Client: The target is a DUF465 domain-containing protein from Burkholderiales.

Target sequence: MPSPPATTPMDQNLRSANRRLIELRMEHADLDDAIDRLGPQTPEQEFLLHRLKKKRLQLRDQIALLEAASQPDEPA

Starting minibinder: PSPEEIKQSKIRLLERIIEQHEAGIAELQRLVEEAENSPTAGSPETQARIRFLKHKLRSFQRLAQIFQEDLEEVKNQ

The predicted pose of the binder on its target:
Amino acid sequence: MPSPPATTPMDQNLRSANRRLIELRMEHADLDDAIDRLGPQTPEQEFLLHRLKKKRLQLRDQIALLEAASQPDEPA
Amino acid sequence: PSPEEIKQSKIRLLERIIEQHEAGIAELQRLVEEAENSPTAGSPETQARIRFLKHKLRSFQRLAQIFQEDLEEVKNQ
């Protein structure tokens, strides 16, 4: 079976989502590294680490949404 | 401690962390320039080192921006 043309609007959205997904995963890894460098937690740094962990959670939520959009056969 | 003392403690910590990351950015920029200008710059090993250093540079730049935003938020409390 020949596949449909690769440049349909749905295919362009999937390619854009995949590029965004790669970027978000890299940013998530960057935050992981920062949290490890600043930790173990000290009382002085606790608020800062909490804010970084919040940003990491926000990235994880964005990644989950894009993963669901990129794989409609497995809805979250 | 008072709410104002807590706020000033957060500001001082964030200013220190930002300074540390900006010093790291300057050092990473220097290392990238050194590697790009080296006699071995064309080698695969040096190019892999440059990619690694640029990845770390981008990470530090992103983190410095995050800390600057946190600093502004704390100042506006």

Consultant: Every structure here, and every gain, loss or tie, is a computational estimate rather than a measurement.

Client: Does L13Y+R16N+R58F make the binder–target association less stable?

Consultant: Yes, it is predicted to become far less stable. Binder Leu13 originally rests against target Glu44 and Gln45, while binder Arg16 and Arg58 have no steady partners. The variant cannot be placed reliably, and no single edit can be blamed.

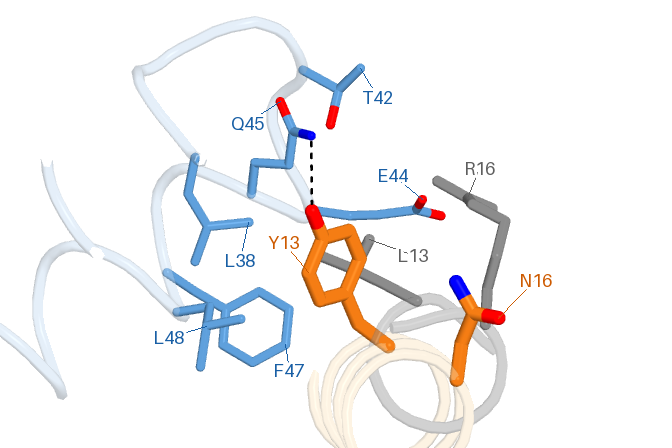
L13Y and R16N near target Glu44, Gln45 and Leu48, with old side chains gray, new ones orange and target residues blue. Throughout, dashed lines are the polar contacts of just the one model drawn; the text follows the consensus of the predictions, so the two can differ.

Client: After R62A, how well does this binder bind?

Consultant: Far less well than before, the predictions say. Arg62, on the binder's second helix, forms a salt bridge with target Asp30. Alanine has neither the charge nor the reach, which may explain why no dependable binding arrangement emerges.

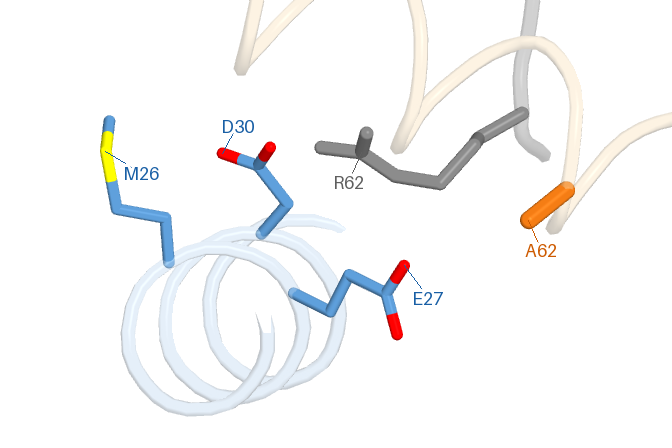
R62A beside target Met26, Glu27 and Asp30.

Client: Should we consider I17L a downgrade from the current lead?

Consultant: Yes, a predicted downgrade. Ile17, on the binder's first helix, leans on target Leu48. Leucine is the same size but branches differently, so shape may matter here, though the variant's placement is too uncertain to tell.

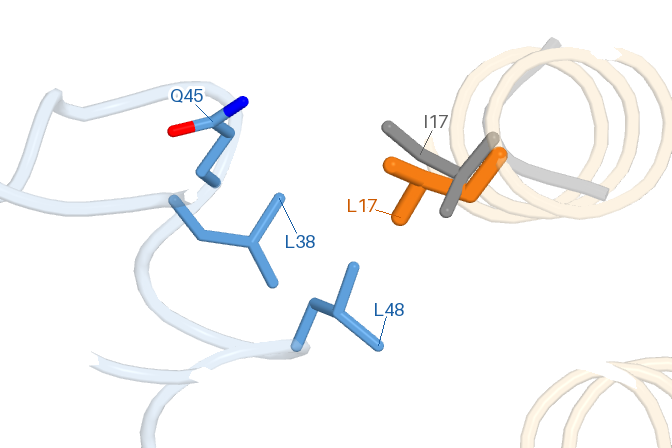
I17L laid onto the earlier pose, near target Leu38, Gln45 and Leu48.

Client: How does L14F stack up against the current lead on binding?

Consultant: Far behind it, as modelled. Binder Leu14 makes a hydrophobic contact with target Phe47, and the variant finds no convincing pose. The larger ring perhaps crowds a spot that leucine fits.

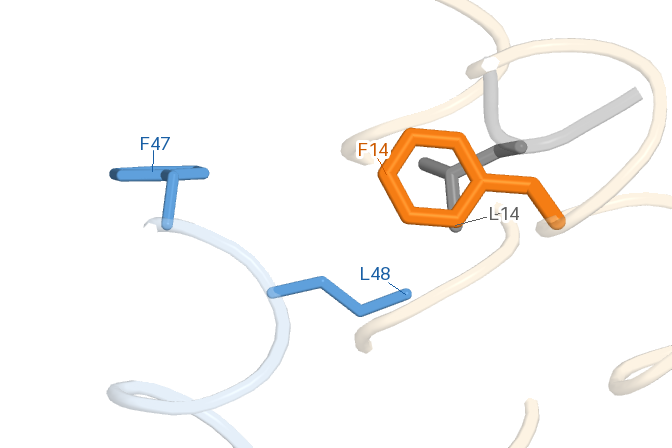
L14F beside target Phe47 and Leu48.

Client: Does R16Y make the association less stable?

Consultant: Yes, the computed association is less stable. Binder Arg16 has no lasting target contact to lose, and the tyrosine variant cannot be positioned with confidence, so the contacts leave this unexplained.

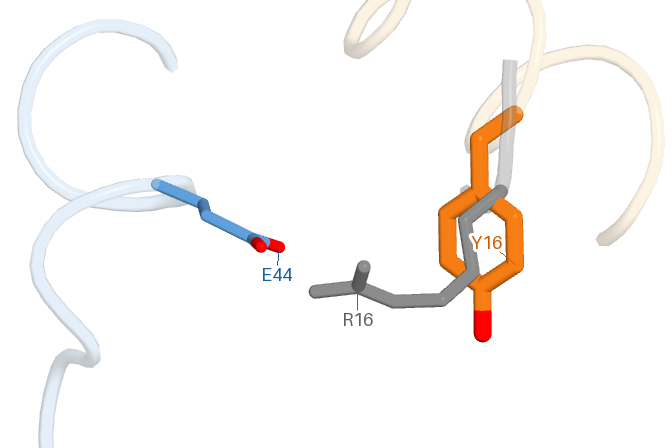
R16Y near target Glu44.

Client: After L13F, how well does the binder bind?

Consultant: It is expected to bind less well. Binder Leu13 lies against target Glu44 and Gln45, and with phenylalanine the docking becomes uncertain. A ring may be hard to accommodate in the starting design, which remains the current lead.

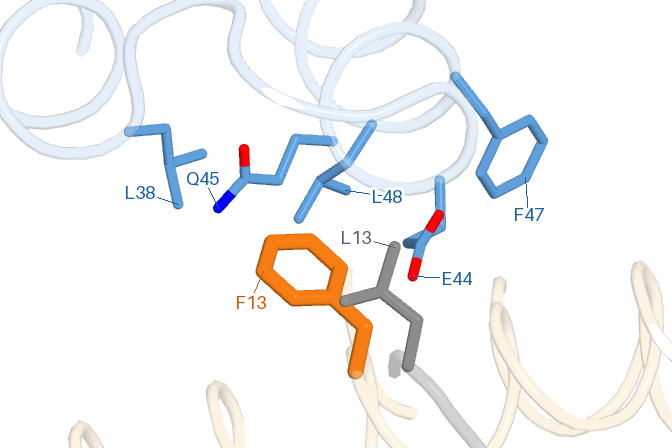
L13F among target Leu38, Glu44, Gln45 and Leu48.

Client: We would like to know whether F67G counts as a downgrade.

Consultant: Yes, a large predicted downgrade. Binder Phe67 nestles against target Leu48 and Leu52. Glycine removes that hydrophobic side chain and also tends to loosen helices, and either effect could explain the lack of a reliable pose.

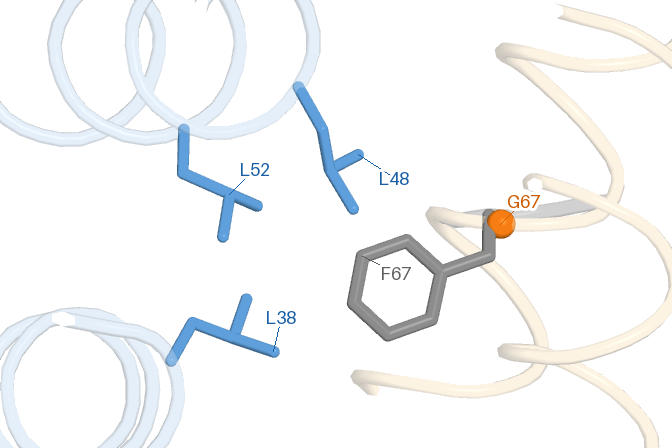
F67G laid onto the earlier pose, near target Leu38, Leu48 and Leu52.

Client: How does I66W stack up against the current lead?

Consultant: Roughly level in predicted binding. Binder Ile66 only grazes target Leu31 and Lys55, whereas tryptophan presses against both. The added contact brings no clear benefit, so the edit is not kept.

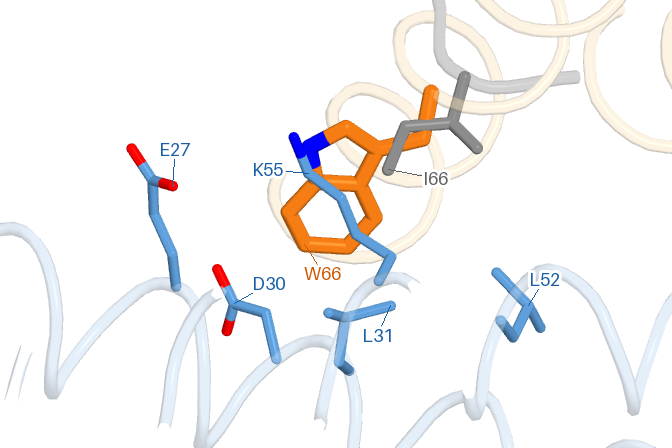
I66W near target Leu31, Leu52 and Lys55.

Client: Does I66V make the association less stable?

Consultant: No, modelled stability is about the same. Valine settles against target Lys55, which also gains a salt bridge with binder Asp70. Position 66 seems tolerant of size, and the current lead keeps its isoleucine.

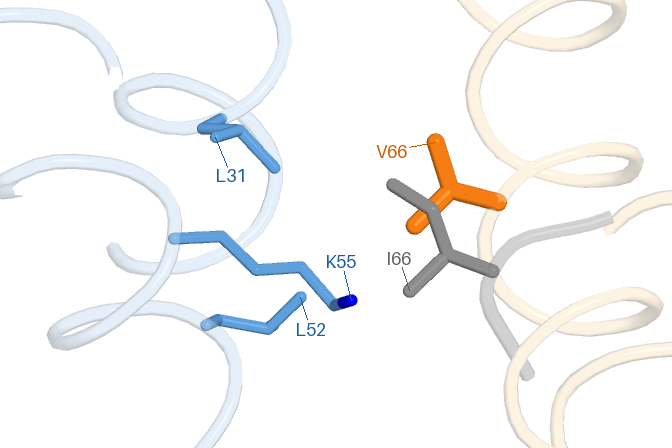
I66V near target Leu31, Leu52 and Lys55.

Client: After K10R, how well does the binder bind?

Consultant: Probably better than before, going by the prediction, and this becomes the current lead. Binder Lys10 and its replacement both lie against target Phe47. Arginine's flat, charged end may suit an aromatic ring better, though the unchanged partner does not establish that.

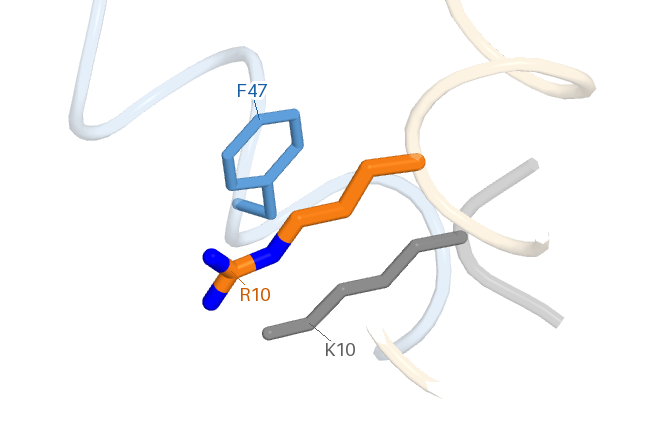
K10R beside target Phe47.

Client: Should L13F+H21Y+H55L be considered a downgrade?

Consultant: No, a predicted upgrade, and all three edits join the current lead. Where binder Leu13 meets only target Gln45, Phe13 also reaches target Leu38 and Leu48. Binder Tyr21 keeps the histidine's hydrogen bond to target Arg37. Binder His55 has no steady partner, but Leu55 sits against target Ile22, Glu23 and Met26, a partly hydrophobic patch that plausibly suits it.

The pose also shifts. Binder Arg10, Leu14 and Phe52 pick up target Glu44, Leu48 and Met26, respectively, while binder Ile17, Arg62 and Leu63 let go of target Leu48, Asp30 and Ala34. Since L13F alone fares worse in the starting design, its value probably depends on context, and no one edit earns the credit.

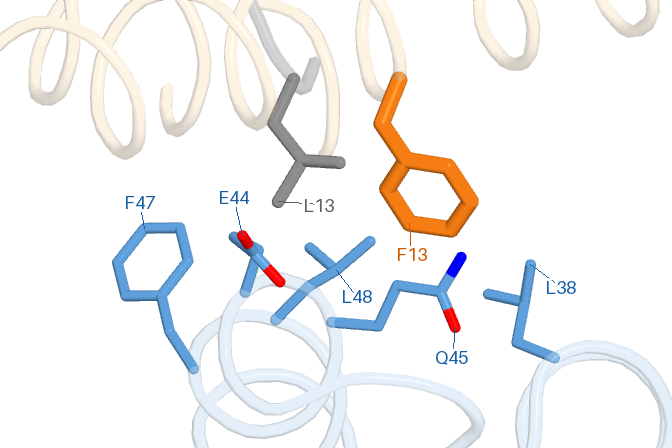
L13F among target Leu38, Gln45 and Leu48.

Client: How does V74I compare with the current lead on binding?

Consultant: It is predicted to fall behind. Binder Val74 touches target Phe47, but isoleucine holds no steady contact. Binder Asp70 also loses target Leu48, although binder Phe60 gains target Asp30. The extra bulk may fit poorly here.

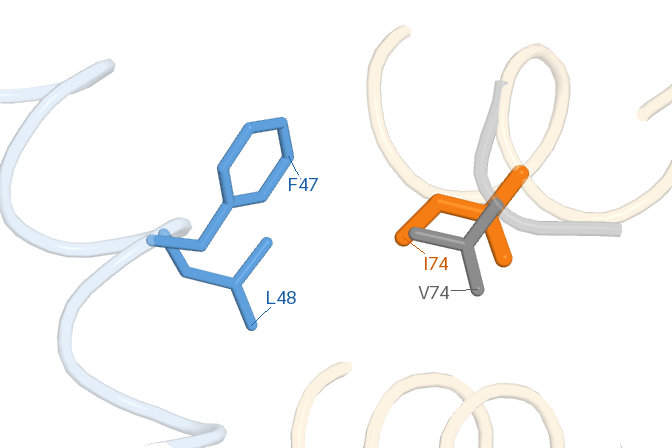
V74I near target Phe47 and Leu48.

Client: Does D70I make the association less stable?

Consultant: No, it is computed to become far more stable, and this step gives a new current lead. Binder Asp70 lies against target Leu48 and Arg51, forming a salt bridge with the latter. Isoleucine gives up the bridge but keeps both neighbours. A hydrophobic group likely suits the leucine and the arginine's carbon stem better than a charge that is costly to remove from water. Elsewhere, binder Ser59 shifts its packing from target Asp30 to Met26, and binder Arg10 and Leu55 lose target Glu44 and Met26, respectively.

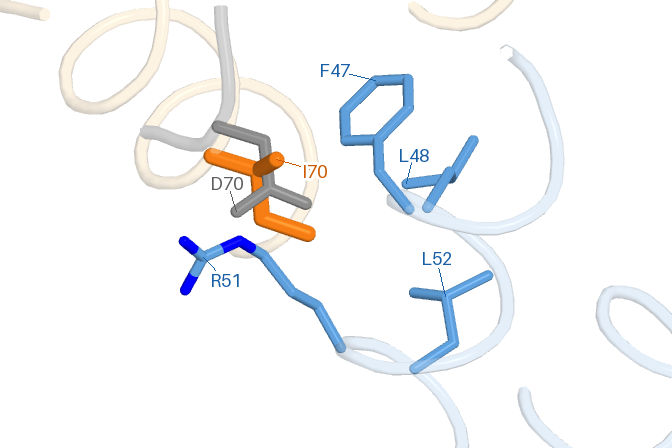
D70I among target Phe47, Leu48, Arg51 and Leu52.

Client: After R10W+F13H+E73W, how well does the binder bind?

Consultant: Far less well, by prediction. Binder position 10 moves from target Phe47 to Gln45 and Leu48. Binder His13 trades the phenylalanine's packing for a hydrogen bond to the backbone of target Leu38. Binder Trp73 meets target Phe47, giving up the glutamate's salt bridge to target Arg51. The pose shifts too, bringing the binder's own Arg51 near the like-charged target Arg19. Any of these could contribute.

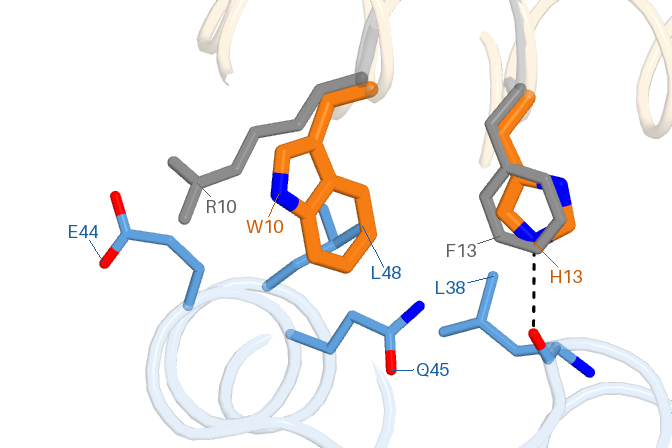
F13H and R10W near target Leu38, Gln45 and Leu48, with the old binder laid onto the new pose.

Client: We would like to know whether V74A is a downgrade.

Consultant: No, it is essentially a lateral move in the predictions, and is not kept. Like valine, alanine touches target Phe47, so a small side chain seems sufficient. Binder Leu14 loses that ring, while binder Glu73 adds packing against target Arg51.

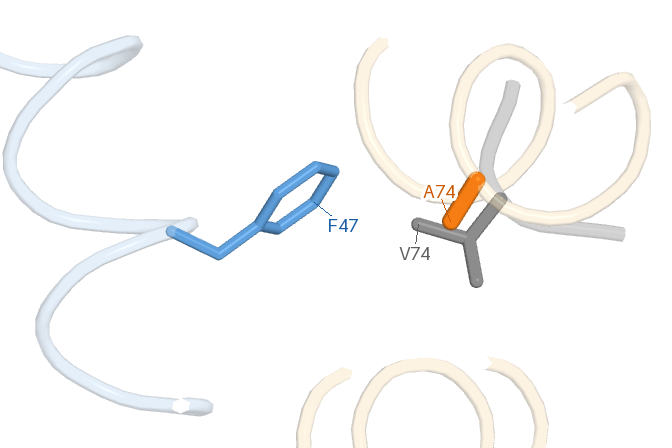
V74A beside target Phe47.

Client: How does S59D+R62E+I66Y stack up against the current lead?

Consultant: Far behind in predicted binding, with no trustworthy pose. In the current lead, binder Ser59 touches target Met26 and Glu27 and hydrogen-bonds to Asp30. Binder Arg62 and Ile66 rest on target Glu27 and Lys55, respectively. This acidic stretch could repel the two new negative charges, though the step isolates none of the edits.

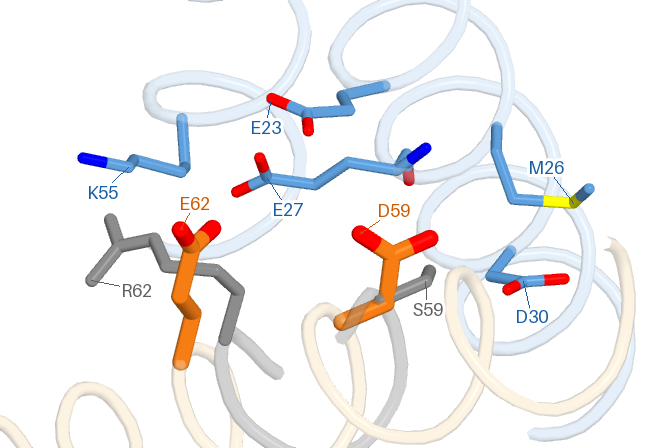
S59D and R62E laid onto the earlier pose, near target Glu23, Met26, Glu27 and Asp30.

Client: Does L63A make the association less stable?

Consultant: Yes, far less stable, as modelled. Binder Leu63 leans on target Asp30, while alanine has no steady partner. Binder Phe13, Phe52 and Leu55 also lose target Leu38, Met26 and Ile22, respectively, suggesting that this leucine braces the wider interface.

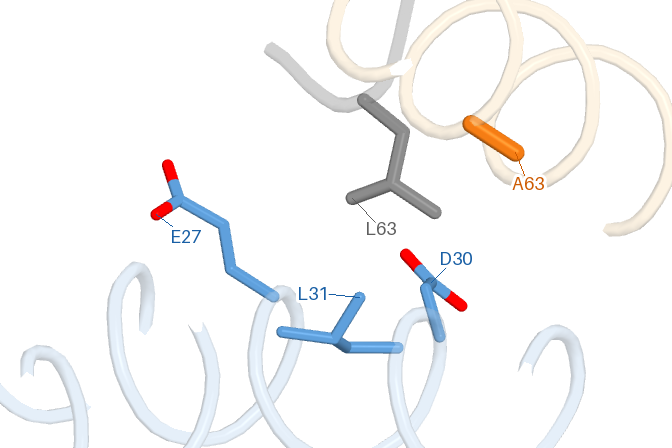
L63A near target Glu27, Asp30 and Leu31.

Client: After I66F, how well does the binder bind?

Consultant: It is expected to bind about as well as before. Binder Ile66 touches target Lys55, and phenylalanine adds target Arg51 and Leu52. As with tryptophan, broader contact brings no clear gain, so isoleucine stays.

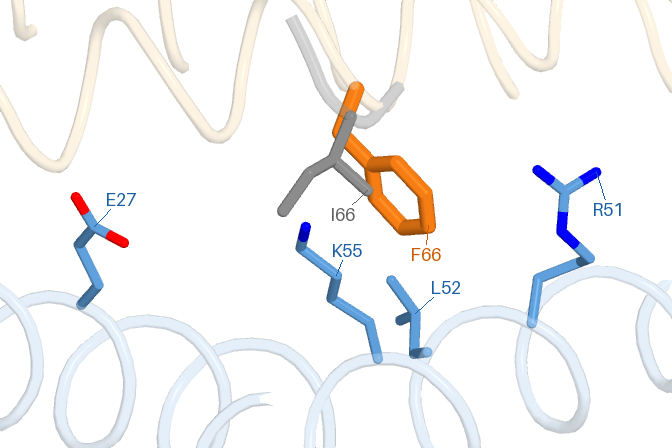
I66F near target Arg51, Leu52 and Lys55.

Client: Should we regard E73G as a downgrade?

Consultant: Yes, a predicted downgrade. Glycine removes binder Glu73's salt bridge to target Arg51, and binder Leu14 and Arg58 lose their packing against target Phe47 and Glu23, respectively. The missing charge pair or a more flexible helix could be responsible.

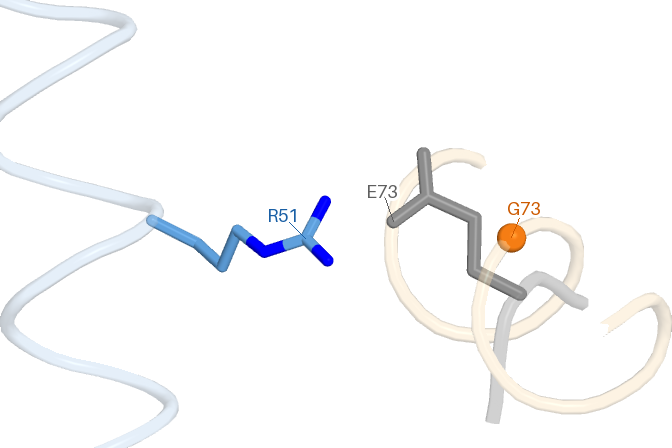
E73G near target Arg51.

Client: Which design comes out best overall?

Consultant: The one carrying K10R+L13F+H21Y+H55L+D70I, which has a confidently modelled interface and is predicted to bind far better than the start.

Final sequence: PSPEEIKQSRIRFLERIIEQYEAGIAELQRLVEEAENSPTAGSPETQARIRFLKLKLRSFQRLAQIFQEILEEVKNQ

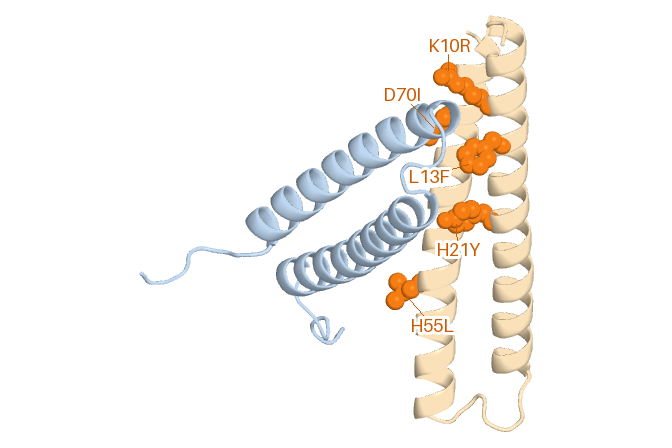
The final complex, with the target pale blue, the binder pale orange and side chains that differ from the start as orange spheres.

Client: What does this target want from a binder?

Consultant: The predictions favor well-fitted hydrophobic side chains around target Phe47, Leu48 and Leu52, supplied by binder Leu14, Phe67 and Ile70. At binder position 70, isoleucine is strongly preferred even to a salt-bridging aspartate. Alongside these, they favor binder Arg10 against target Phe47 and binder Glu73 paired with target Arg51. Binder Phe13 and Leu55 extend the hydrophobic contact, but are supported only as a set with Tyr21.

Along target Glu23, Glu27 and Asp30, the favored design presents positive or small polar side chains at binder Lys56, Arg58, Ser59 and Arg62, with Leu63 as an apparent brace. Acidic replacements there look risky, though that evidence comes from combined edits.

On the binder, the predictions argue against stripping the side chains from Arg62, Leu63, Phe67 or Glu73, or enlarging Leu14 or Val74. Position 66 accepts hydrophobic side chains of several sizes, but extra contact there brings no clear predicted gain.